A phenylalanine sits at the heart of this site on a bacterial CENP-V/GFA domain-containing protein, among hydrophobic strand residues bordered by more polar loops. Here, variants of a 90-residue minibinder against that surface are each ranked against the parent sequence, the best design up to that point. All structures and outcomes are computational predictions, and none has been measured experimentally.

Target sequence: MGSARYEGSCHCGRVAYEVEVDLDKTITCNCSYCQRRGSVLAFSPAQAFTLLKGEEALTEYRFNTQKIQHLFCESCGIESFARASLPDGTPMVAINARCLSGVEPAELQPTLYDGRSR

Starting binder: SVYSLKDLIRDFLKNATNFFFFEDDNGYFLTVFIFNYKDGSKITYIFEEDLDGNYYLVVIREDKDGNQVEETSKFKKDKDGEWVVILPDQ

This is the structural model for those sequences.
Amino acid sequence: MGSARYEGSCHCGRVAYEVEVDLDKTITCNCSYCQRRGSVLAFSPAQAFTLLKGEEALTEYRFNTQKIQHLFCESCGIESFARASLPDGTPMVAINARCLSGVEPAELQPTLYDGRSR
Amino acid sequence: SVYSLKDLIRDFLKNATNFFFFEDDNGYFLTVFIFNYKDGSKITYIFEEDLDGNYYLVVIREDKDGNQVEETSKFKKDKDGEWVVILPDQ
Repeated sequence: MGSARYEGSCHCGRVAYEVEVDLDKTITCNCSYCQRRGSVLAFSPAQAFTLLKGEEALTEYRFNTQKIQHLFCESCGIESFARASLPDGTPMVAINARCLSGVEPAELQPTLYDGRSR
Repeated sequence: SVYSLKDLIRDFLKNATNFFFFEDDNGYFLTVFIFNYKDGSKITYIFEEDLDGNYYLVVIREDKDGNQVEETSKFKKDKDGEWVVILPDQ
């Protein structure tokens, strides 16, 4: 499969974007935040991501180290993506693959990362 | 060997089998790179930042039989202020 281009959005459509991402490389995590959110995550450099609309509709949540900017549509509450920088400063996005058009969530085969044992 | 953090991250983004980031339940920011090899062995590099802003690199080597060895190194700034990391000899 490899990397491909997808369109993504929140539920109400106010937030929409395009991203190049490899859906063969998806993750779920069992940490307390991820357990509650329920996202299937895929990751790309920020240069592969373009926000098409809805900058004004995004609200953020940060916790602990404050390194991850979790971004929600203020209207429908969906976190369709998040932003962070790697230790060297490289900007990245984490994509909620459940928000991508044309993607059947039941066909994703995410790897479980055990975030509790660290 | 001693590597600049920027060069290492660039190489890992290009060559890793998988990579991701998250915050764990201990409050660390983690960036994980996984290298799977044809013989069934695996190396996992975990860049950790704690709540105090200290940086660590955890390297987990798993052989084809599932035996794991874990090492932890702390990042250092060199004399020019650039982050460097010391990796085990390979």

## Two aromatic rings

What does N18Y+L51F do? It scores level with the parent sequence. On binder strand 2, Tyr18 still touches target Lys25 and adds a hydrogen bond to Thr111, while the binder's Phe51 gives up leucine's contacts with target Asn64 and Thr65. Gain and loss may cancel, and neither mutation is kept.

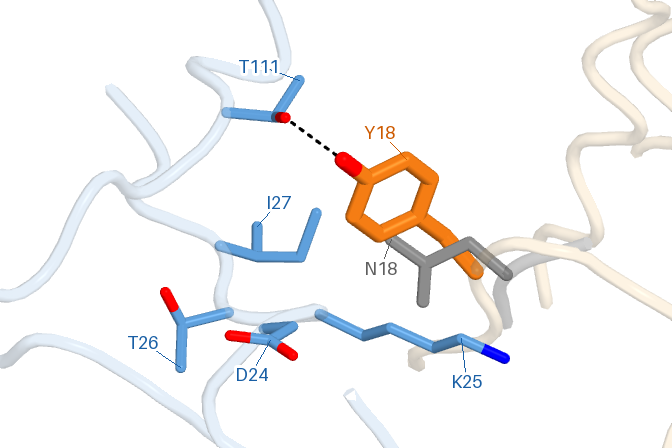
N18Y, with the old side chain in gray, the new one in orange, and target residues including Lys25 and Thr111 in blue. The close-ups each come from a single predicted structure, whose polar contacts are dashed; the text counts only contacts that most of the models share.

## Moving a charge

Does Y28E+E49Q matter? Computed binding holds steady. On binder strand 4, Gln49 replaces a salt bridge to target Lys67 with a hydrogen bond, which may be an adequate substitute. Binder position 28 only grazes target Thr65 with either side chain.

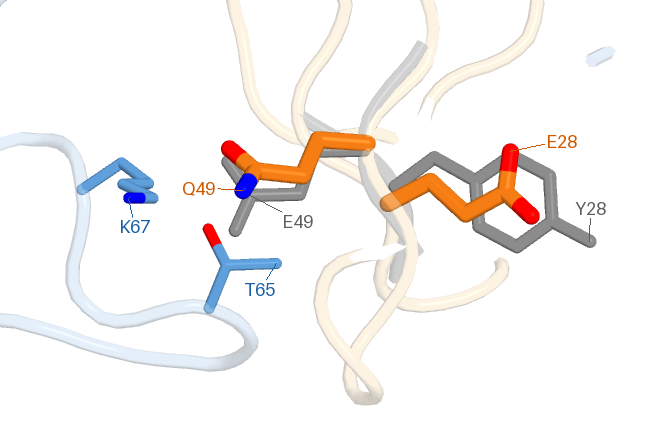
Y28E+E49Q beside target Thr65 and Lys67.

## An amide at position 23

How does E23Q fare? The prediction is a tie. Like glutamate, this strand 2 glutamine rests against target Phe63 and Ile68 and hydrogen-bonds to Thr65, suggesting that the charge is dispensable.

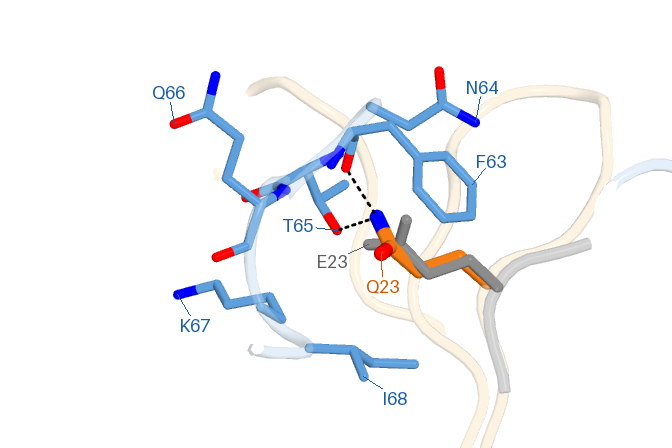
E23Q with the target loop from Phe63 to Ile68.

## A hydroxyl on strand 4

What about F47Y? The ranking stays put. Either ring leans on target Pro87, and the added hydroxyl finds no hydrogen-bond partner across the interface.

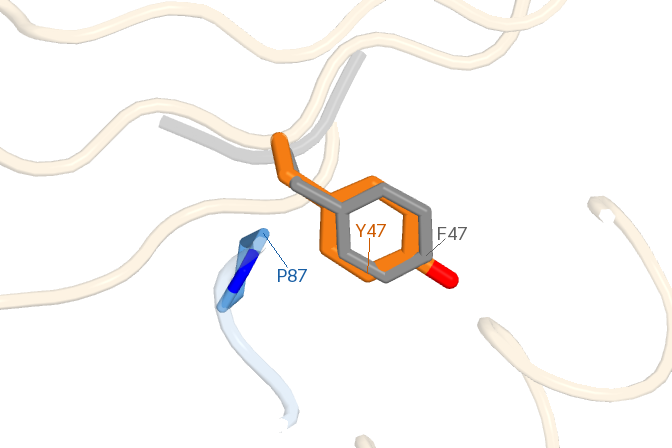
F47Y next to target Pro87.

## Trimming strand 3

Does F33I change anything? It scores about the same as the parent sequence. Binder Phe33 only brushes target Leu86 and isoleucine makes no lasting contact, so there is probably little to lose.

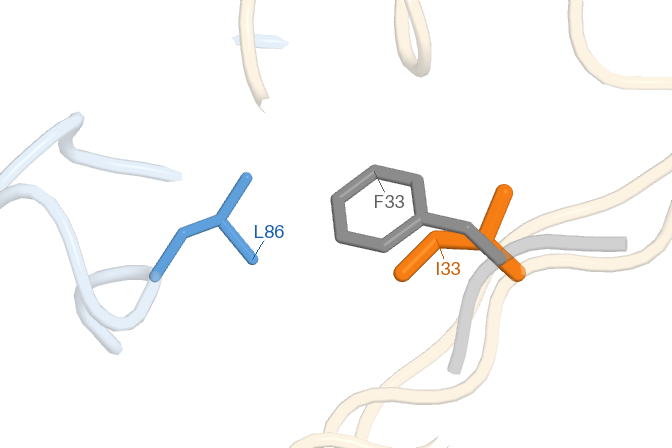
F33I near target Leu86.

## A hydroxyl on strand 3

Where does F29Y land? It comes out even in the prediction. The ring stays against target Thr65, Lys67 and Ile68, exchanging its Ala84 contact for a hydrogen bond to the Ser85 backbone, apparently a fair trade.

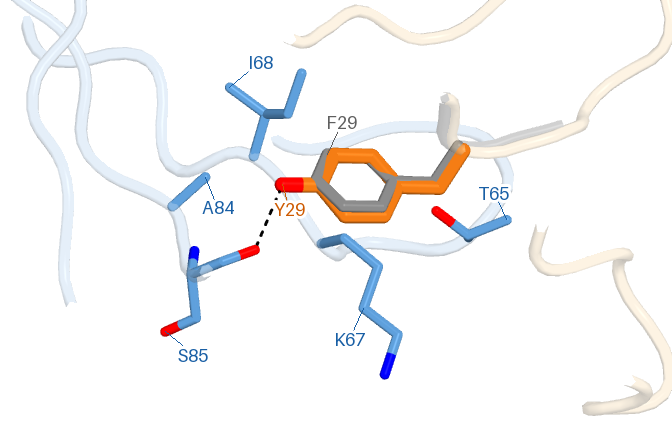
F29Y among target Thr65, Lys67, Ile68, Ala84 and Ser85.

## Threonine in a loop

What follows from N26T? Computed binding is essentially unchanged. The binder loop loses its hydrogen bond to the backbone of target Arg118, and binder Leu30 and Glu70 also let go of that arginine. These contacts seem to carry little weight.

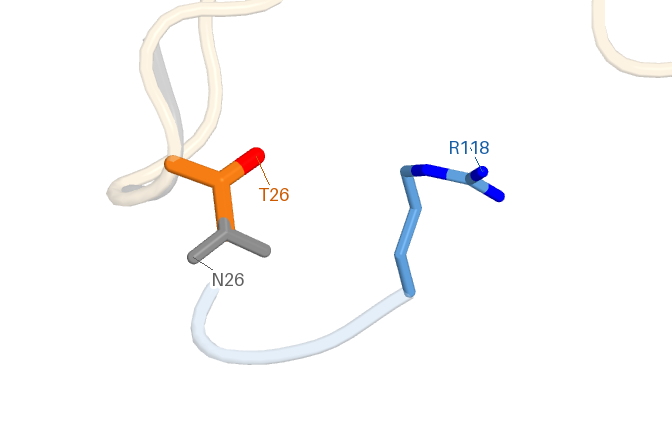
N26T beside target Arg118.

## Bulk on strand 5

Does I60Y shift the ranking? Not appreciably. Tyrosine just reaches target Arg118, where isoleucine has no stable contact, but the arginine loses its packing with binder Leu30 and its salt bridge to binder Glu70.

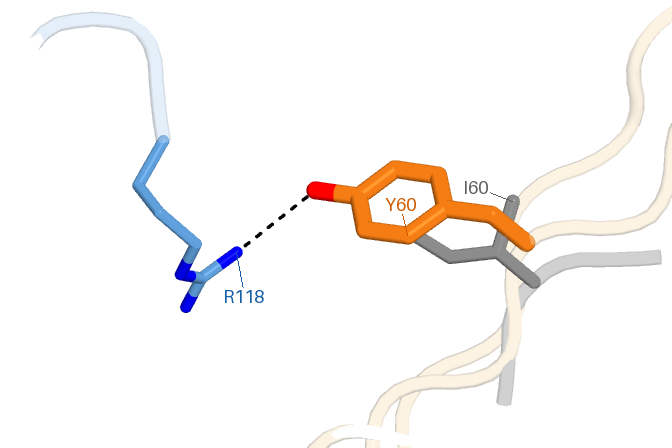
I60Y near target Arg118.

## A ring on the helix

How does L13Y compare? It draws with the parent sequence. This binder helix position switches from target Leu86 to Met92, while binder Phe19 picks up Leu86. The hydrophobic packing looks rearranged more than improved.

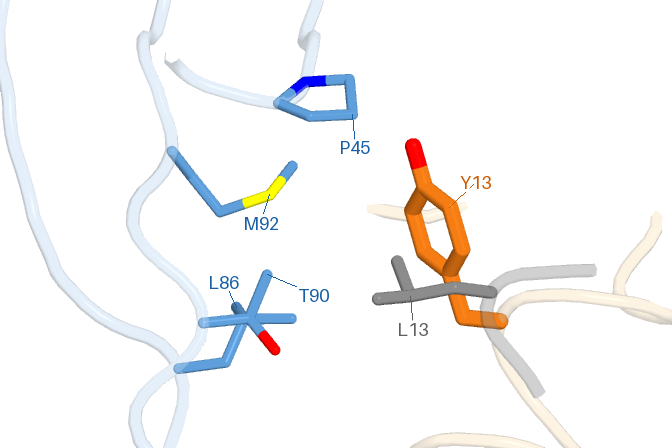
L13Y with target Leu86, Thr90 and Met92.

## An amide at position 50

Is D50N any different from the parent sequence? The two score alike. Acid and amide both merely skim target Thr65 from binder strand 4, and new backbone hydrogen bonds nearby, involving target Asn64 and Gln66, bring no evident benefit.

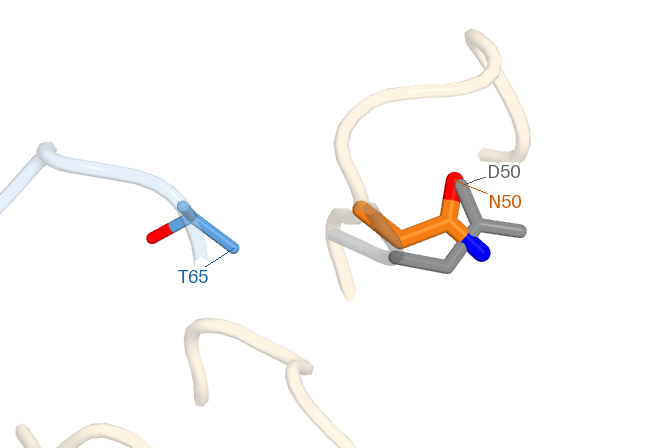
D50N near target Thr65.

## Two larger side chains

What does D25E+I46W bring? Computed binding goes neither up nor down. The binder's Glu25 preserves aspartate's hydrogen bonds to target Ser32. On strand 4, binder Trp46 settles against target Tyr113 as binder Val32 loses it, so one contact may simply replace another.

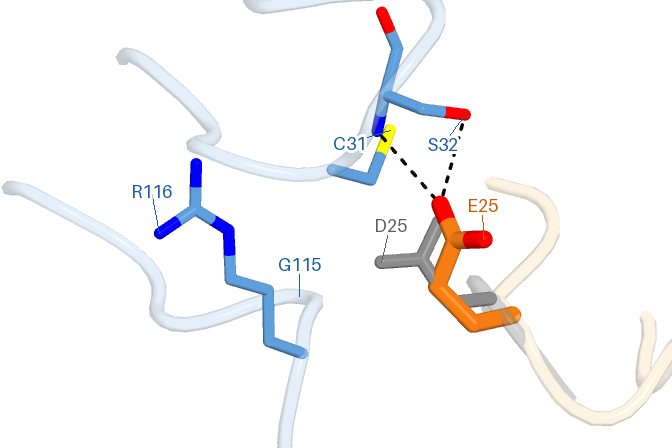
D25E beside target Cys31 and Ser32.

## Leucine at position 23

And E23L? It ranks alongside the parent sequence, which is still the starting binder. Leucine cannot make glutamate's side-chain hydrogen bonds to target Thr65, yet it still lies against Phe63 and Ile68. That packing may be what counts, though a new backbone bond between binder Gly27 and target Thr65 could compensate.

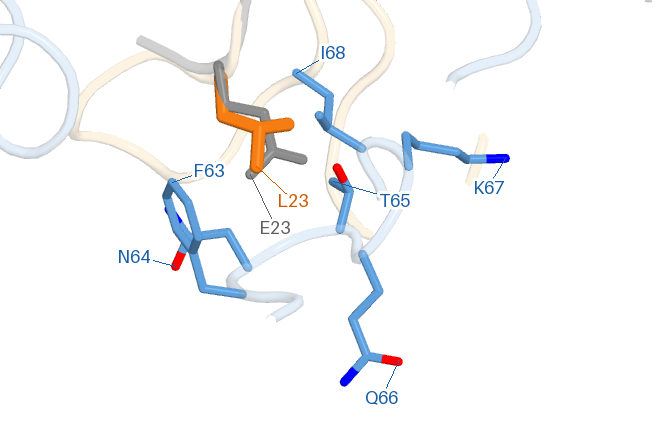
E23L with target Phe63, Thr65 and Ile68.

## Methionine on strand 2

What happens with F19M? It comes out ahead in the prediction and becomes the parent sequence. Methionine retains the ring's contacts with target Phe43 and Met92 and also reaches Leu86. A flexible hydrophobic chain plausibly fits this patch better than a rigid ring, although contacts elsewhere shift too, including a new hydrogen bond from binder Glu23 to the backbone of target Lys67.

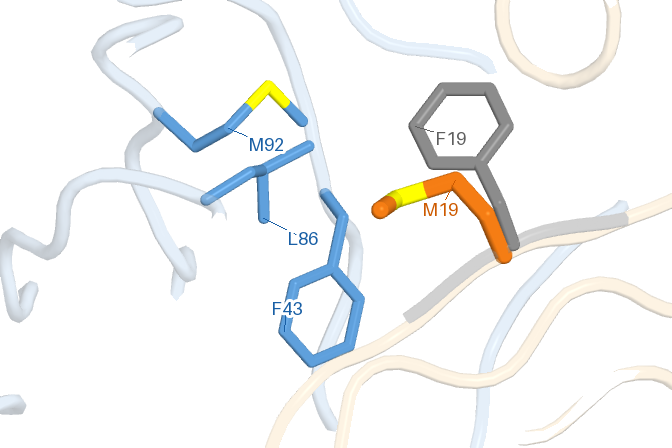
F19M among target Phe43, Leu86 and Met92.

## Serine at position 24

How does D24S do? Computed binding goes up, and the mutation joins F19M in the parent sequence. Both residues bond to target Asn64 through their own backbone, and the only addition is binder Phe22 touching target Cys31. Shedding a negative charge might help, but the contacts do not clearly explain the gain.

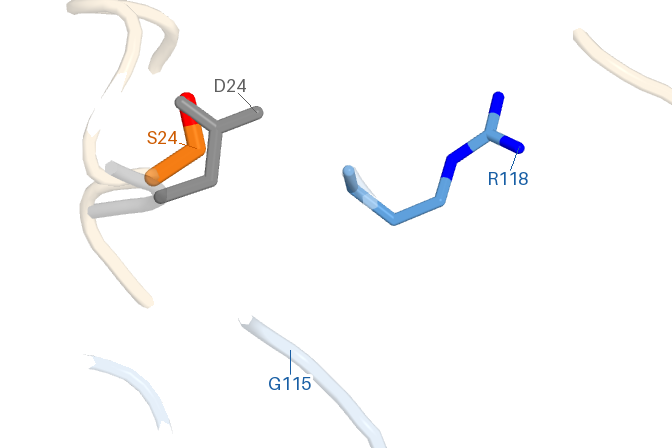
D24S with target Gly115 and Arg118.

## Removing two rings

What is the effect of F20G+Y55L? The variant scores above the parent sequence, and both mutations are carried forward. Binder Gly20 abandons phenylalanine's packing against target Ile27 and Tyr113 and hardly meets Phe43, while on strand 5, binder Leu55 keeps tyrosine's contact with target Pro87.

New hydrogen bonds link the binder's Ala16 backbone to target Lys25 and binder Asn18 to target Thr111. Less bulk may let strand 2 sit more comfortably, but neither mutation is tried alone, so the credit belongs to the pair.

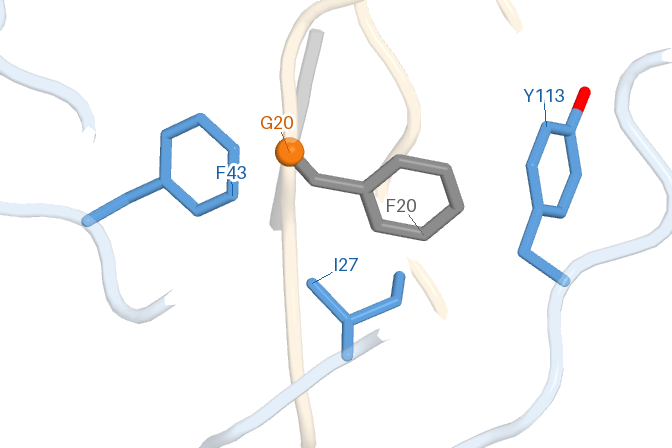
F20G with target Ile27, Phe43 and Tyr113.

## Lysine and isoleucine

Does L51K+V59I alter computed binding? It stays about where it was. In a binder loop, lysine loosens leucine's contact with target Thr65, while binder position 59 has no persistent target contact either way. Both positions appear peripheral.

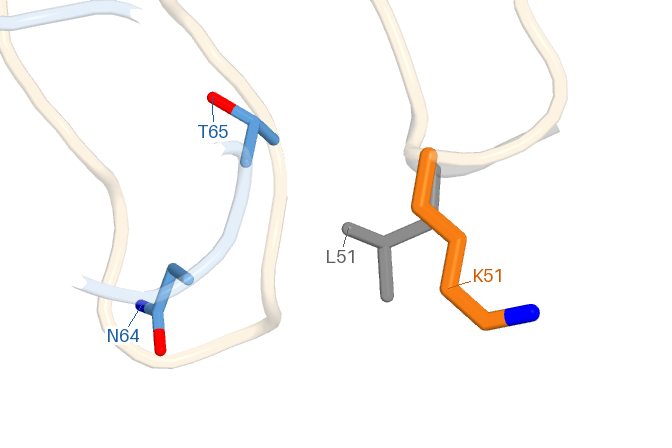
L51K near target Asn64 and Thr65.

## Two smaller side chains

How does T17S+E23D rank? It matches the parent sequence. The shorter acid still reaches target Phe63 and Ile68 and hydrogen-bonds to Thr65, though its bonds to the target backbone disappear. Binder position 17 remains at the fringe of target Lys25.

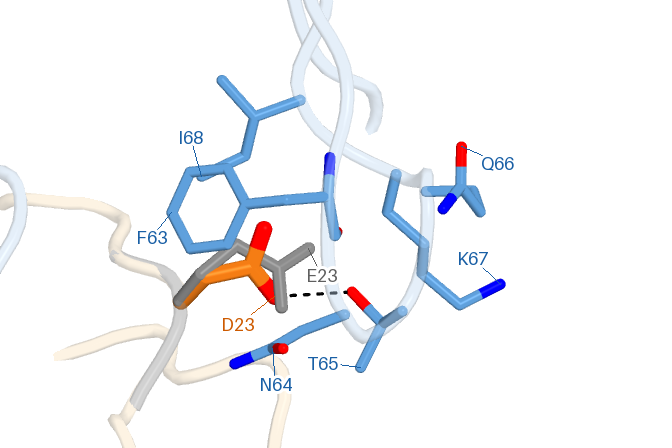
E23D beside the target loop from Phe63 to Ile68.

## An isomer at position 55

Can the prediction tell L55I from the parent sequence? It rates them about equally. Isoleucine, branched nearer the backbone, makes only glancing contact with target Pro87, so snug packing here seems optional.

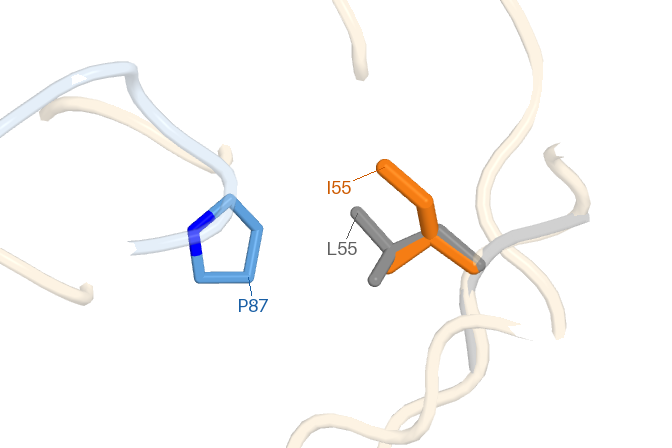
L55I next to target Pro87.

## Tryptophan on strand 2

What comes of F22W? Computed binding shows no real change, and the binder keeps Phe22. Tryptophan holds on to target Ile27, Cys29, Phe43 and Tyr113 and swaps Cys34 for Leu41. The pocket apparently accepts a larger ring without rewarding it.

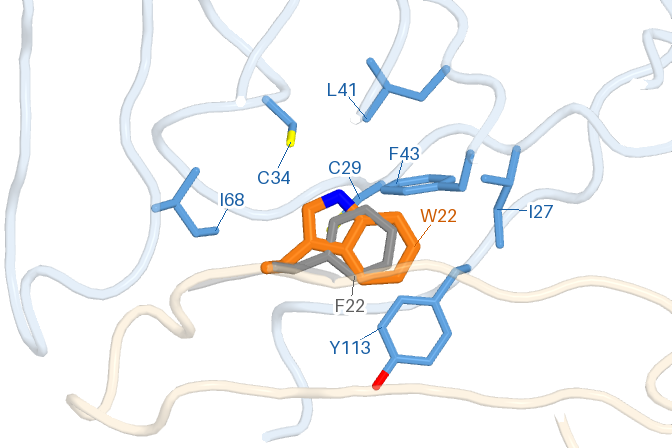
F22W among target Ile27, Cys29, Cys34, Leu41, Phe43 and Tyr113.

## What the target wants

The best design carries F19M+F20G+D24S+Y55L. It scores far above the starting binder, and its interface is predicted with confidence.

Final binder: SVYSLKDLIRDFLKNATNMGFFESDNGYFLTVFIFNYKDGSKITYIFEEDLDGNLYLVVIREDKDGNQVEETSKFKKDKDGEWVVILPDQ

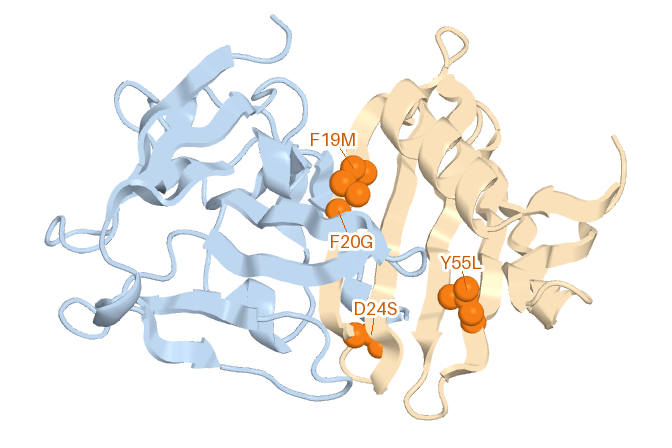
The final complex, with the target in pale blue, the binder in pale orange, and side chains that differ from the start as orange spheres.

The predictions favor an interface built on binder strand 2, with hydrophobic side chains gathered around target Phe43. Flexible Met19 on the binder also meets target Met92, and aromatic Phe22 covers target Ile27, Cys29 and Tyr113. Binder Phe21, never varied, packs broadly from target Ile68 to Ala94. Alongside these, the preferred binder residues are a small, neutral serine at 24 and glycine at 20, the latter paired with leucine at 55.

Around that core, the binder's helix lays aliphatic side chains on target Leu86 and Pro87. Binder position 23 accepts acid, amide or leucine, all touching target Phe63 and Ile68. Either acid at binder position 25 bonds to target Ser32, and phenylalanine or tyrosine serves at 29.

The modelled results argue against phenylalanine at binder position 19, aspartate at 24, and the pair of rings at 20 and 55. Extra bulk at the rim earns nothing evident, and individual salt bridges to target Lys67 or Arg118 can be lost with little change in predicted binding.